# Fitting a minibinder to a Verrucomicrobiaceae zinc-finger protein

How does a small protein grip a surface where oily side chains lie among charges and exposed backbone? Covering the oily parts is favorable, but each polar group taken out of water needs a new partner. This is the problem posed by our target, a transcription factor zinc-finger domain-containing protein from Verrucomicrobiaceae.

The target sequence, possibly one domain of the protein: MKVSTHTCPVCGFDQLKEAPRSKSGSASFEICPACGFQFGVSDDDDGLTYDEWREDWITRGMEWSSRGIKTPRGWKPEALLKSVLKKKK

The starting 71-residue minibinder: SLDASKYLLINWLIYLVDKNGNRYVLVLFQLVPKEDARKIVRETRKMIEELARKNPEIVEVEVQPYSIKLQ

Predicted starting complex, target first:
Amino acid sequence: MKVSTHTCPVCGFDQLKEAPRSKSGSASFEICPACGFQFGVSDDDDGLTYDEWREDWITRGMEWSSRGIKTPRGWKPEALLKSVLKKKK
Amino acid sequence: SLDASKYLLINWLIYLVDKNGNRYVLVLFQLVPKEDARKIVRETRKMIEELARKNPEIVEVEVQPYSIKLQ
């Protein structure tokens, strides 16, 4: 069995079920279980950028957001965040 | 006739915890027009959360929607 995974552009969590946006631009509506950003809602309805959500999530201590999805073993938010910020330069 | 390119299929994972700590995952699929998807997703989330909150046996609800490619 194979699992398709995608990386959250906000916090770097690497096990999203879908890309945040399809090639045609359609939102996934997925909620990142780590940082809580909902693609197509937090941005399109609420007008928040990935950077704004990330800074707020960092300020709140980079806590795991989902109560239904368990934190994966070895989840290291600081390391994943460094990868996201490195891509930004 | 239906034009599939105008629709999204939304998979809803619904996580529930009952008063005894038992955990459940429900799966719901919803076919929605792309032009109304944000509204329908918001309204569906609110409806699921409200139904769960009205059930005295349920102490937690979390919904996790995501779109699925039809092709």
């Amino acid at each position: 069995m194979k699992v398709s995974t995608h990386t959250c552009p906000v916090c770097g969590f690497d096990q999203l079920k879908e890309a945040p946006r399809s090639k045609s631009g359609s939102a996934s509506f997925e909620i990142c279980p780590a940082c809580g950003f909902q693609f197509g809602v937090s941005d399109d309805d609420d007008g928040l950028t990935y950077d704004e959500w990330r800074e707020d999530w960092i300020t709140r201590g980079m806590e795991w957001s989902s109560r239904g999805i368990k934190t994966p073993r070895g989840w290291k938010p600081e390391a994943l965040l460094k990868s996201v910020l490195k891509k930004k330069k | 006739s239906l034009d599939a390119s105008k629709y999204l299929l939304i998979n809803w994972l619904i996580y529930l915890v009952d008063k005894n700590g038992n955990r459940y995952v429900l799966v719901l699929f919803q076919l929605v027009p792309k032009e109304d998807a944000r509204k329908i997703v918001r309204e569906t989330r609110k409806m699921i959360e409200e139904l769960a909150r009205k059930n005295p046996e349920i102490v937690e609800v979390e919904v996790q929607p995501y779109s699925i490619k039809l092709q």

The binder's third strand pairs with the backbone of target Ser28 and also meets the target loop from Ser66 to Ile69. Its first helix lies against target Phe29, Asp44 and Asp45.

All structures and binding effects here come from computation, not experiment. Each mutant is made from and compared with the template, meaning the best design so far.

## Isoleucine 10 to methionine, arginine 45 to lysine, glutamate 62 to lysine

Binder Ile10 grazes target Phe29, and binder Arg45 hydrogen-bonds to target Gln38. Binder Glu62 hydrogen-bonds to the target's Ser66 and the backbone of its Arg67 and Gly68.

With all three replaced, predicted affinity falls sharply, and no reliable binding arrangement emerges. Lysine cannot accept hydrogen bonds as glutamate does, making position 62 a suspect, but the effects cannot be separated.

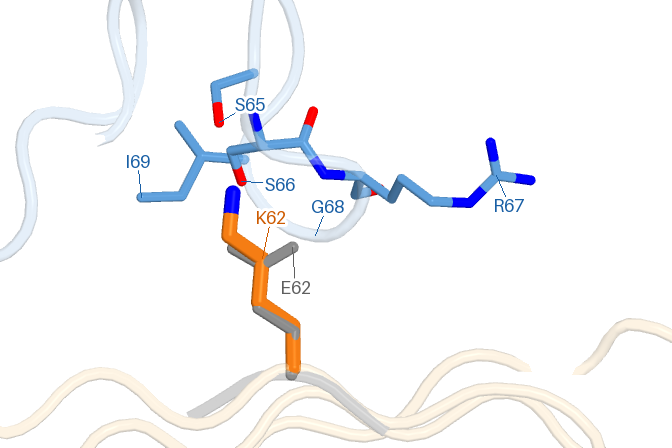
Glutamate 62 to lysine, overlaid on the template's pose near target Ser66, Arg67 and Gly68, with the old side chain gray, the new one orange and target residues blue. Here and below, any dashes link polar atoms that lie close in one sampled model; the discussion ignores those that don't recur across predictions.

## Glutamine 64 to isoleucine

Binder Gln64, on the third strand, rests against target Ile69. The isoleucine mutant is predicted to bind more weakly, and its placement becomes uncertain. A hydrophobic neighbor need not call for a hydrophobic partner: glutamine's flexibility or polar tip may matter here.

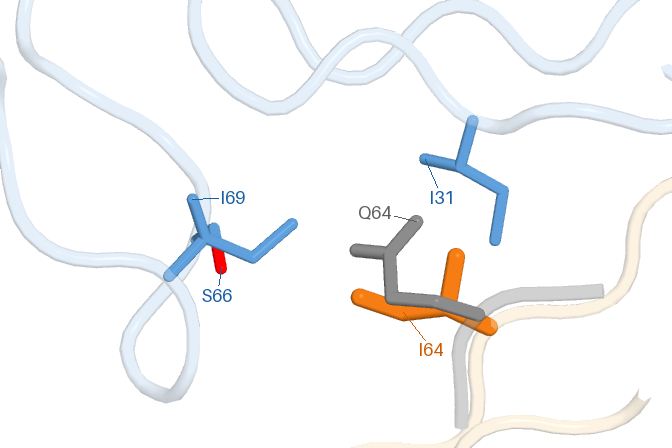
Glutamine 64 to isoleucine, with target Ile31, Ser66 and Ile69.

## Leucine 8 to glutamate

On the binder's first strand, Leu8 lies against target Phe29. With glutamate there, computed binding goes up, and this mutant becomes the template.

Glu8 only brushes target Ser26, Ala27 and Phe29, while binder Ile10 now settles against the Phe29 ring. Perhaps a polar residue suits this edge while isoleucine takes over the packing, though the contacts offer no firm explanation.

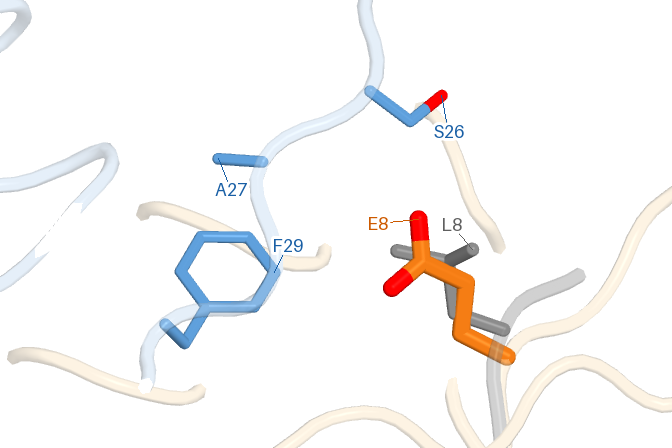
Leucine 8 to glutamate, with target Ser26, Ala27 and Phe29.

## Tyrosine 15 to leucine

Binder Tyr15, also on the first strand, covers target Gly68 and Ile69. Replacing it with leucine is expected to hurt. Leucine keeps the glycine contact but loses the isoleucine, probably because it lacks the ring's reach and broad face.

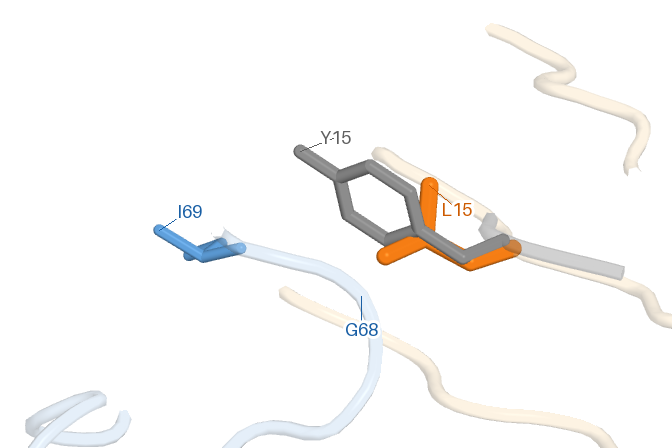
Tyrosine 15 to leucine, with target Gly68 and Ile69.

## Arginine 38 to leucine

From the binder's helix, Arg38 touches target Phe29 and Gly40 and forms salt bridges with target Asp44 and Asp45. Leucine leaves predicted affinity about the same, so the template keeps arginine.

Leu38 contacts target Phe29, Val41 and Asp45. Nonpolar packing seems to compensate for the salt bridges, which often contribute little when water competes for the charges.

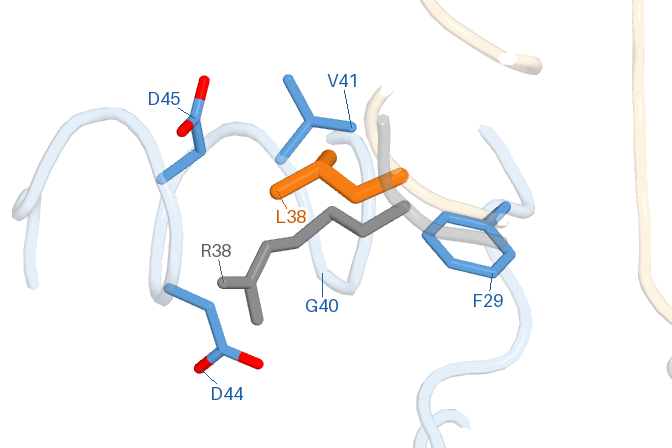
Arginine 38 to leucine, with target Phe29, Gly40, Val41, Asp44 and Asp45.

## Glutamate 60 to lysine

Glu60, on the binder's third strand, forms a salt bridge with target Arg67. Computed binding goes down when lysine takes its place. The replacement puts a positive charge near the arginine, so repulsion is the likely cause.

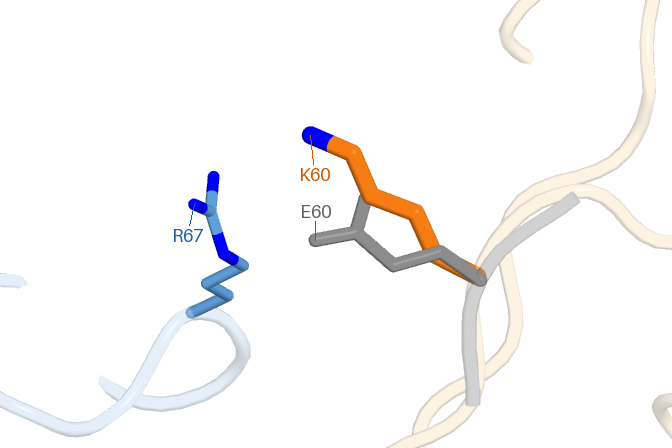
Glutamate 60 to lysine, with target Arg67.

## Arginine 38 to tyrosine, arginine 42 to asparagine, serine 67 to tryptophan

Binder Arg38 pairs with target Asp44 and Asp45, and binder Arg42 with that same Asp45. Binder Ser67 shares a backbone hydrogen bond with target Ser28. The triple mutant is predicted to bind far more weakly.

The binder shifts. Its Tyr38 meets target Ser26, Ala27 and Phe29, its Asn42 meets Phe29 too, and its Trp67 bonds to target Glu18 and the Ser28 backbone. Binder Ile10 and Ala37 leave target Phe29, and binder Arg45 loses target Gln38. The new contacts apparently cannot repay these losses, though no single replacement can be blamed.

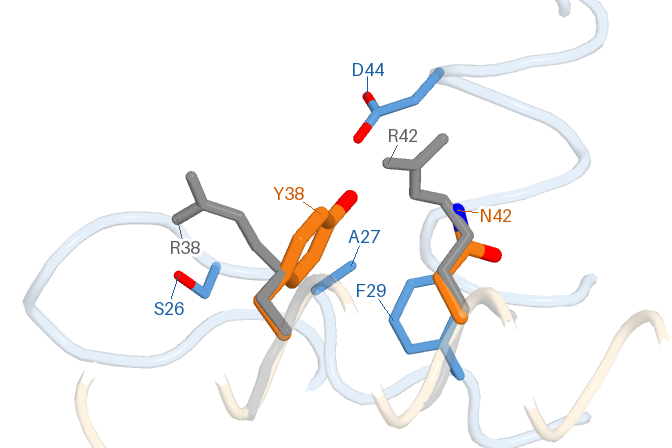
Arginine 38 to tyrosine and arginine 42 to asparagine, with the template overlaid on the new pose near target Ser26, Ala27, Phe29 and Asp44.

## Glutamate 60 to serine

Serine removes the charge that binder Glu60 offers target Arg67. Computed binding holds roughly steady, and the template stays.

Ser60 hydrogen-bonds to the arginine, as does the backbone of binder Val61. Neutral partners seem able to stand in for the salt bridge, suggesting that lysine's problem is its positive charge.

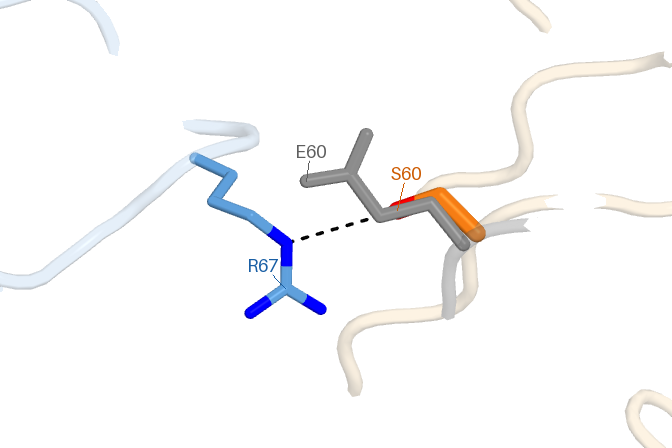
Glutamate 60 to serine, with target Arg67.

## Tyrosine 66 to lysine

Tyr66, on the binder's third strand, lies across target Lys17 and Glu30. With lysine here, predicted affinity falls steeply, and the binder cannot be placed with confidence. A broad, flat group may fit between these opposite charges better than a slender chain whose tip could be repelled by target Lys17.

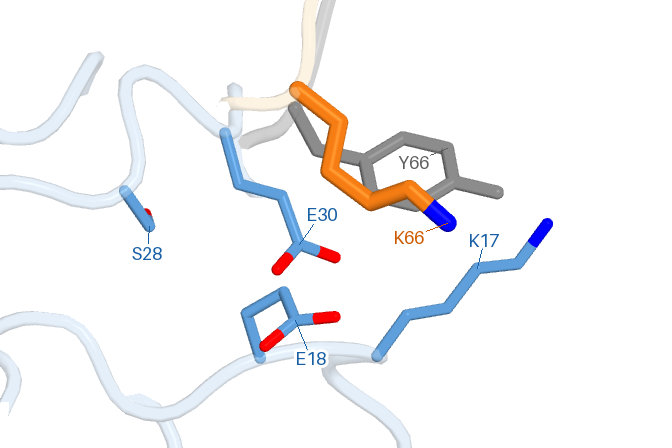
Tyrosine 66 to lysine, with target Lys17, Glu18, Ser28 and Glu30.

## Arginine 23 to tryptophan, glutamate 60 to glutamine, glutamine 64 to valine

Arg23, on the binder's second strand, skims target Arg67, the salt-bridge partner of binder Glu60. Binder Gln64 contacts target Ile69.

Together, these replacements are expected to hurt badly, and they yield no dependable pose. Valine is branched like the isoleucine already tried at position 64, so it may contribute, but this mutant cannot establish that.

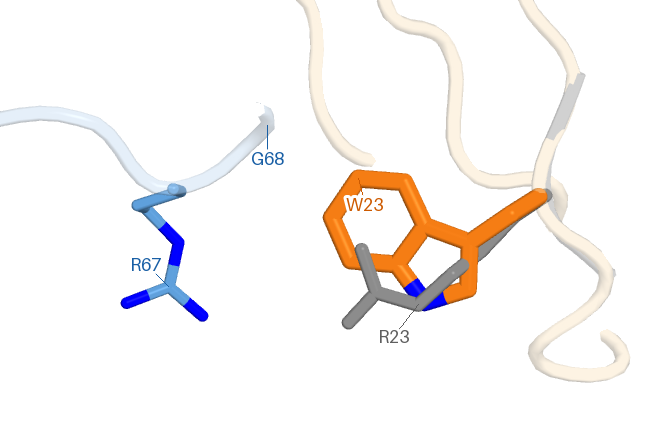
Arginine 23 to tryptophan, overlaid on the template's pose near target Arg67 and Gly68.

## Lysine 69 to arginine

Binder Lys69, in the loop after the third strand, makes only glancing contact with target Ser22. The arginine mutant is predicted to bind more tightly and becomes the template.

Arg69 nestles against target Glu18, Ser22 and Ser28, forms a salt bridge with that glutamate, and hydrogen-bonds to the backbone of target Ala19 and Ser26. Since the charge is unchanged, the gain probably comes from arginine's flat guanidinium group, which donates hydrogen bonds across a wider span.

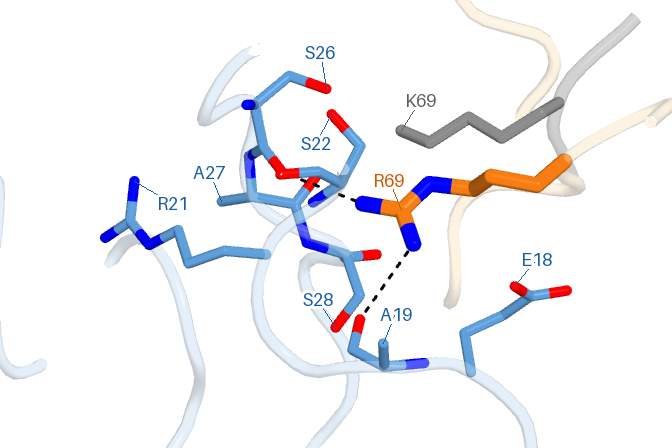
Lysine 69 to arginine, with target Glu18, Ala19, Ser22, Ser26 and Ser28.

## Arginine 38 to methionine, arginine 42 to methionine, tyrosine 66 to arginine

In this template, binder Arg38 forms salt bridges with target Asp44 and Asp45, and binder Arg42 with target Asp45 and Asp46. Binder Tyr66 touches target Lys17, Glu18 and Glu30. Predicted affinity rises, and all three replacements are carried forward.

Met38 lies against target Phe29, Asp44 and Asp45, and Met42 against target Val41 and Asp45. Arg66 keeps tyrosine's neighbors and takes over the salt bridge to target Glu18 from binder Arg69. Its flat tip may imitate the ring in a way lysine cannot. This mutant alone does not show which replacement earns the gain.

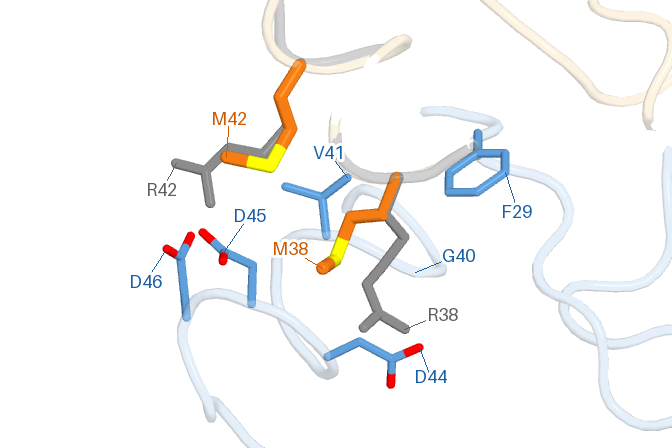
Arginine 38 to methionine and arginine 42 to methionine, with target Phe29, Val41, Asp44, Asp45 and Asp46.

## Glutamate 60 to tryptophan

Binder Glu60 both leans on target Arg67 and pairs with its charge. Tryptophan makes little difference to computed binding and is not kept. Its ring lies against target Arg67 and Gly68, plausibly trading the salt bridge for surface contact of similar value.

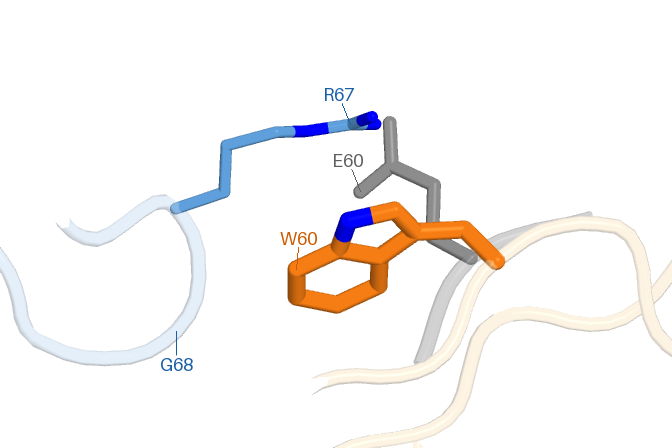
Glutamate 60 to tryptophan, with target Arg67 and Gly68.

## Tyrosine 15 to leucine in the current template

Binder Tyr15 still spans target Gly68 and Ile69. This time, leucine sends computed binding down sharply.

Leu15 hardly reaches target Gly68, and the distant binder Arg69 loses a hydrogen bond to the backbone of target Ala27. The ring may therefore help seat the whole binder. The cost of a replacement can depend on the template that receives it.

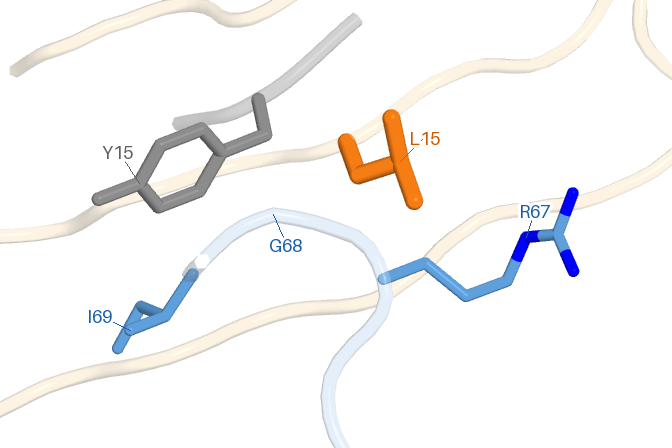
Tyrosine 15 to leucine, with target Arg67, Gly68 and Ile69.

## Glutamine 64 to phenylalanine

This replacement puts an aromatic ring where binder Gln64 meets target Ile69. The mutant is predicted to bind much more weakly, with no well-defined pose. Every hydrophobic residue tried here belongs to a losing mutant, which suggests a need for a slim, polar side chain, although the contacts do not reveal why.

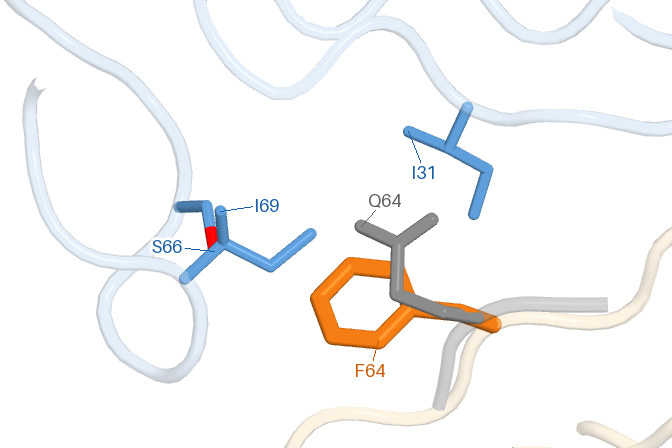
Glutamine 64 to phenylalanine, overlaid on the template's pose near target Ile31, Ser66 and Ile69.

## Glutamine 71 to arginine

Gln71, at the binder's C-terminus, has no lasting contact with the target. Predicted affinity is essentially unchanged with arginine, and the template stays.

Arg71 finds no steady partner either, probably remaining in solvent. Binder Arg69 gains a backbone hydrogen bond to target Glu18, without evident benefit.

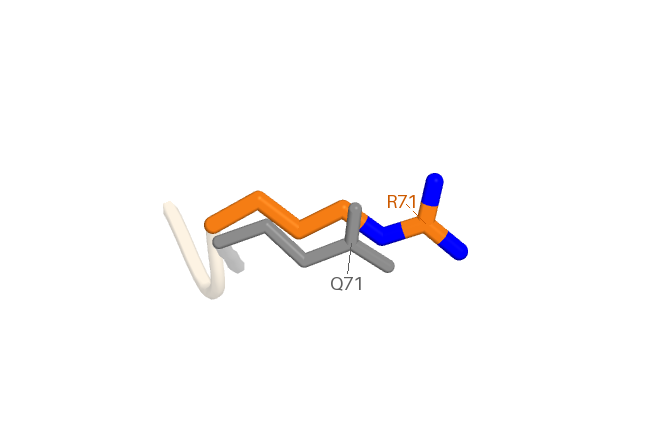
Glutamine 71 to arginine, with no target residue near enough to draw.

## Methionine 42 to arginine

Binder Met42 sits against target Val41 and Asp45. Restoring the original arginine is expected to hurt.

Arg42 regains the salt bridge to target Asp45 but loses contact with target Val41. This reversal isolates one of the three replacements adopted together and supports a contribution from methionine, probably because covering the valine is worth more than an exposed charge pair.

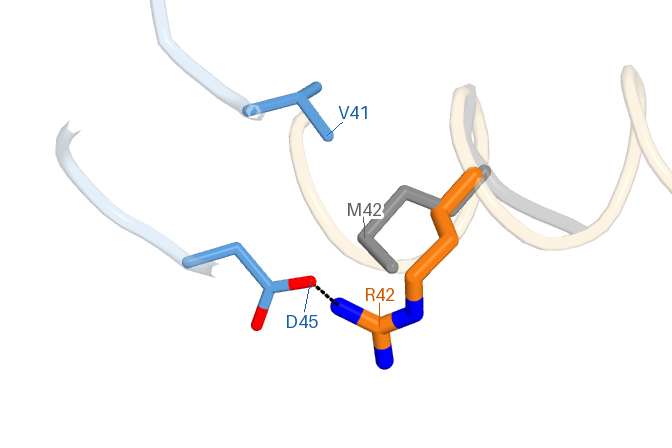
Methionine 42 to arginine, with target Val41 and Asp45.

## Serine 67 to aspartate

Binder Ser67 sits close against target Ser28, their backbones joined by a hydrogen bond. With aspartate, predicted affinity falls a long way, and no convincing complex is modelled. This tight spot may lack room for a larger residue, and nearby target Glu18 could also repel the new charge.

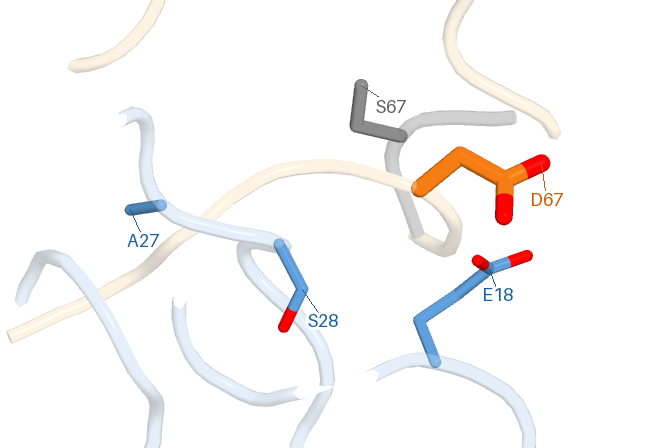
Serine 67 to aspartate, overlaid on the template's pose near target Glu18, Ala27 and Ser28.

## Arginine 69 to glutamine

Binder Arg69 touches target Glu18, Ser22 and Ser28 and hydrogen-bonds to the backbone of target Ala19, Ser26 and Ala27. Computed binding goes down with glutamine.

Gln69 retains target Glu18, Ala19 and Ser22, adding a backbone hydrogen bond to the glutamate, but loses the target stretch from Ser26 to Ser28. Like lysine, it seems unable to bridge both sides of this loop.

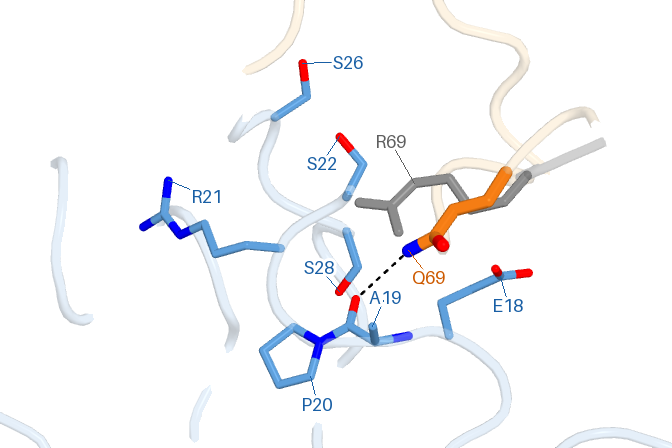
Arginine 69 to glutamine, with target Glu18, Ala19, Ser22, Ser26 and Ser28.

## The resulting design

The best design overall: SLDASKYELINWLIYLVDKNGNRYVLVLFQLVPKEDAMKIVMETRKMIEELARKNPEIVEVEVQPRSIRLQ

It carries leucine 8 to glutamate, arginine 38 to methionine, arginine 42 to methionine, tyrosine 66 to arginine and lysine 69 to arginine. It is predicted to bind far more tightly than the start, with a confidently modelled interface.

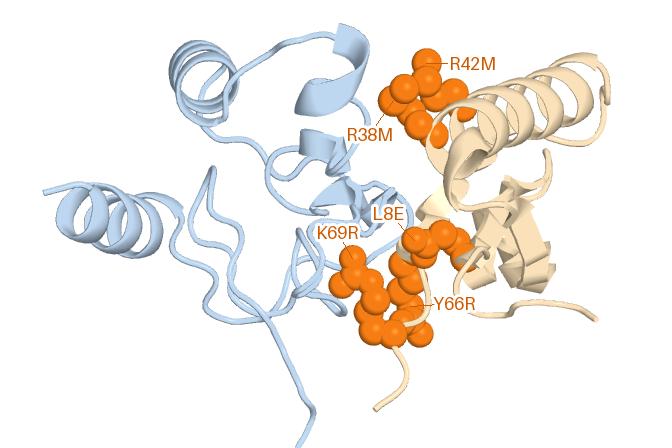
The final complex, with the target pale blue, the binder pale orange and side chains that differ from the start as orange spheres.

## What this target wants from a binder

Along the binder's third strand and the following loop, the predictions favor glutamine at 64, a small serine at 67 beside target Ser28, and arginine at 69 to engage the target's loop backbone. Position 66 appears to need a flat group, either tyrosine or arginine. Binder Glu62 and Arg45 supply hydrogen bonds that seem worth keeping, though neither is tested alone.

For packing, they favor tyrosine at 15 over target Gly68 and Ile69, and methionine at 42 against target Val41. Nonpolar binder residues at 10, 37, 38 and 41 surround target Phe29, while nearby position 8 does better with glutamate than leucine. There is latitude at 38, and position 60 accepts glutamate, serine or tryptophan.

The predictions argue against lysine at binder positions 60 and 66, leucine at 15, hydrophobic residues at 64, aspartate at 67, and lysine or glutamine at 69. They also advise against giving up packing at 42 for a salt bridge, however inviting the target's acidic patch looks.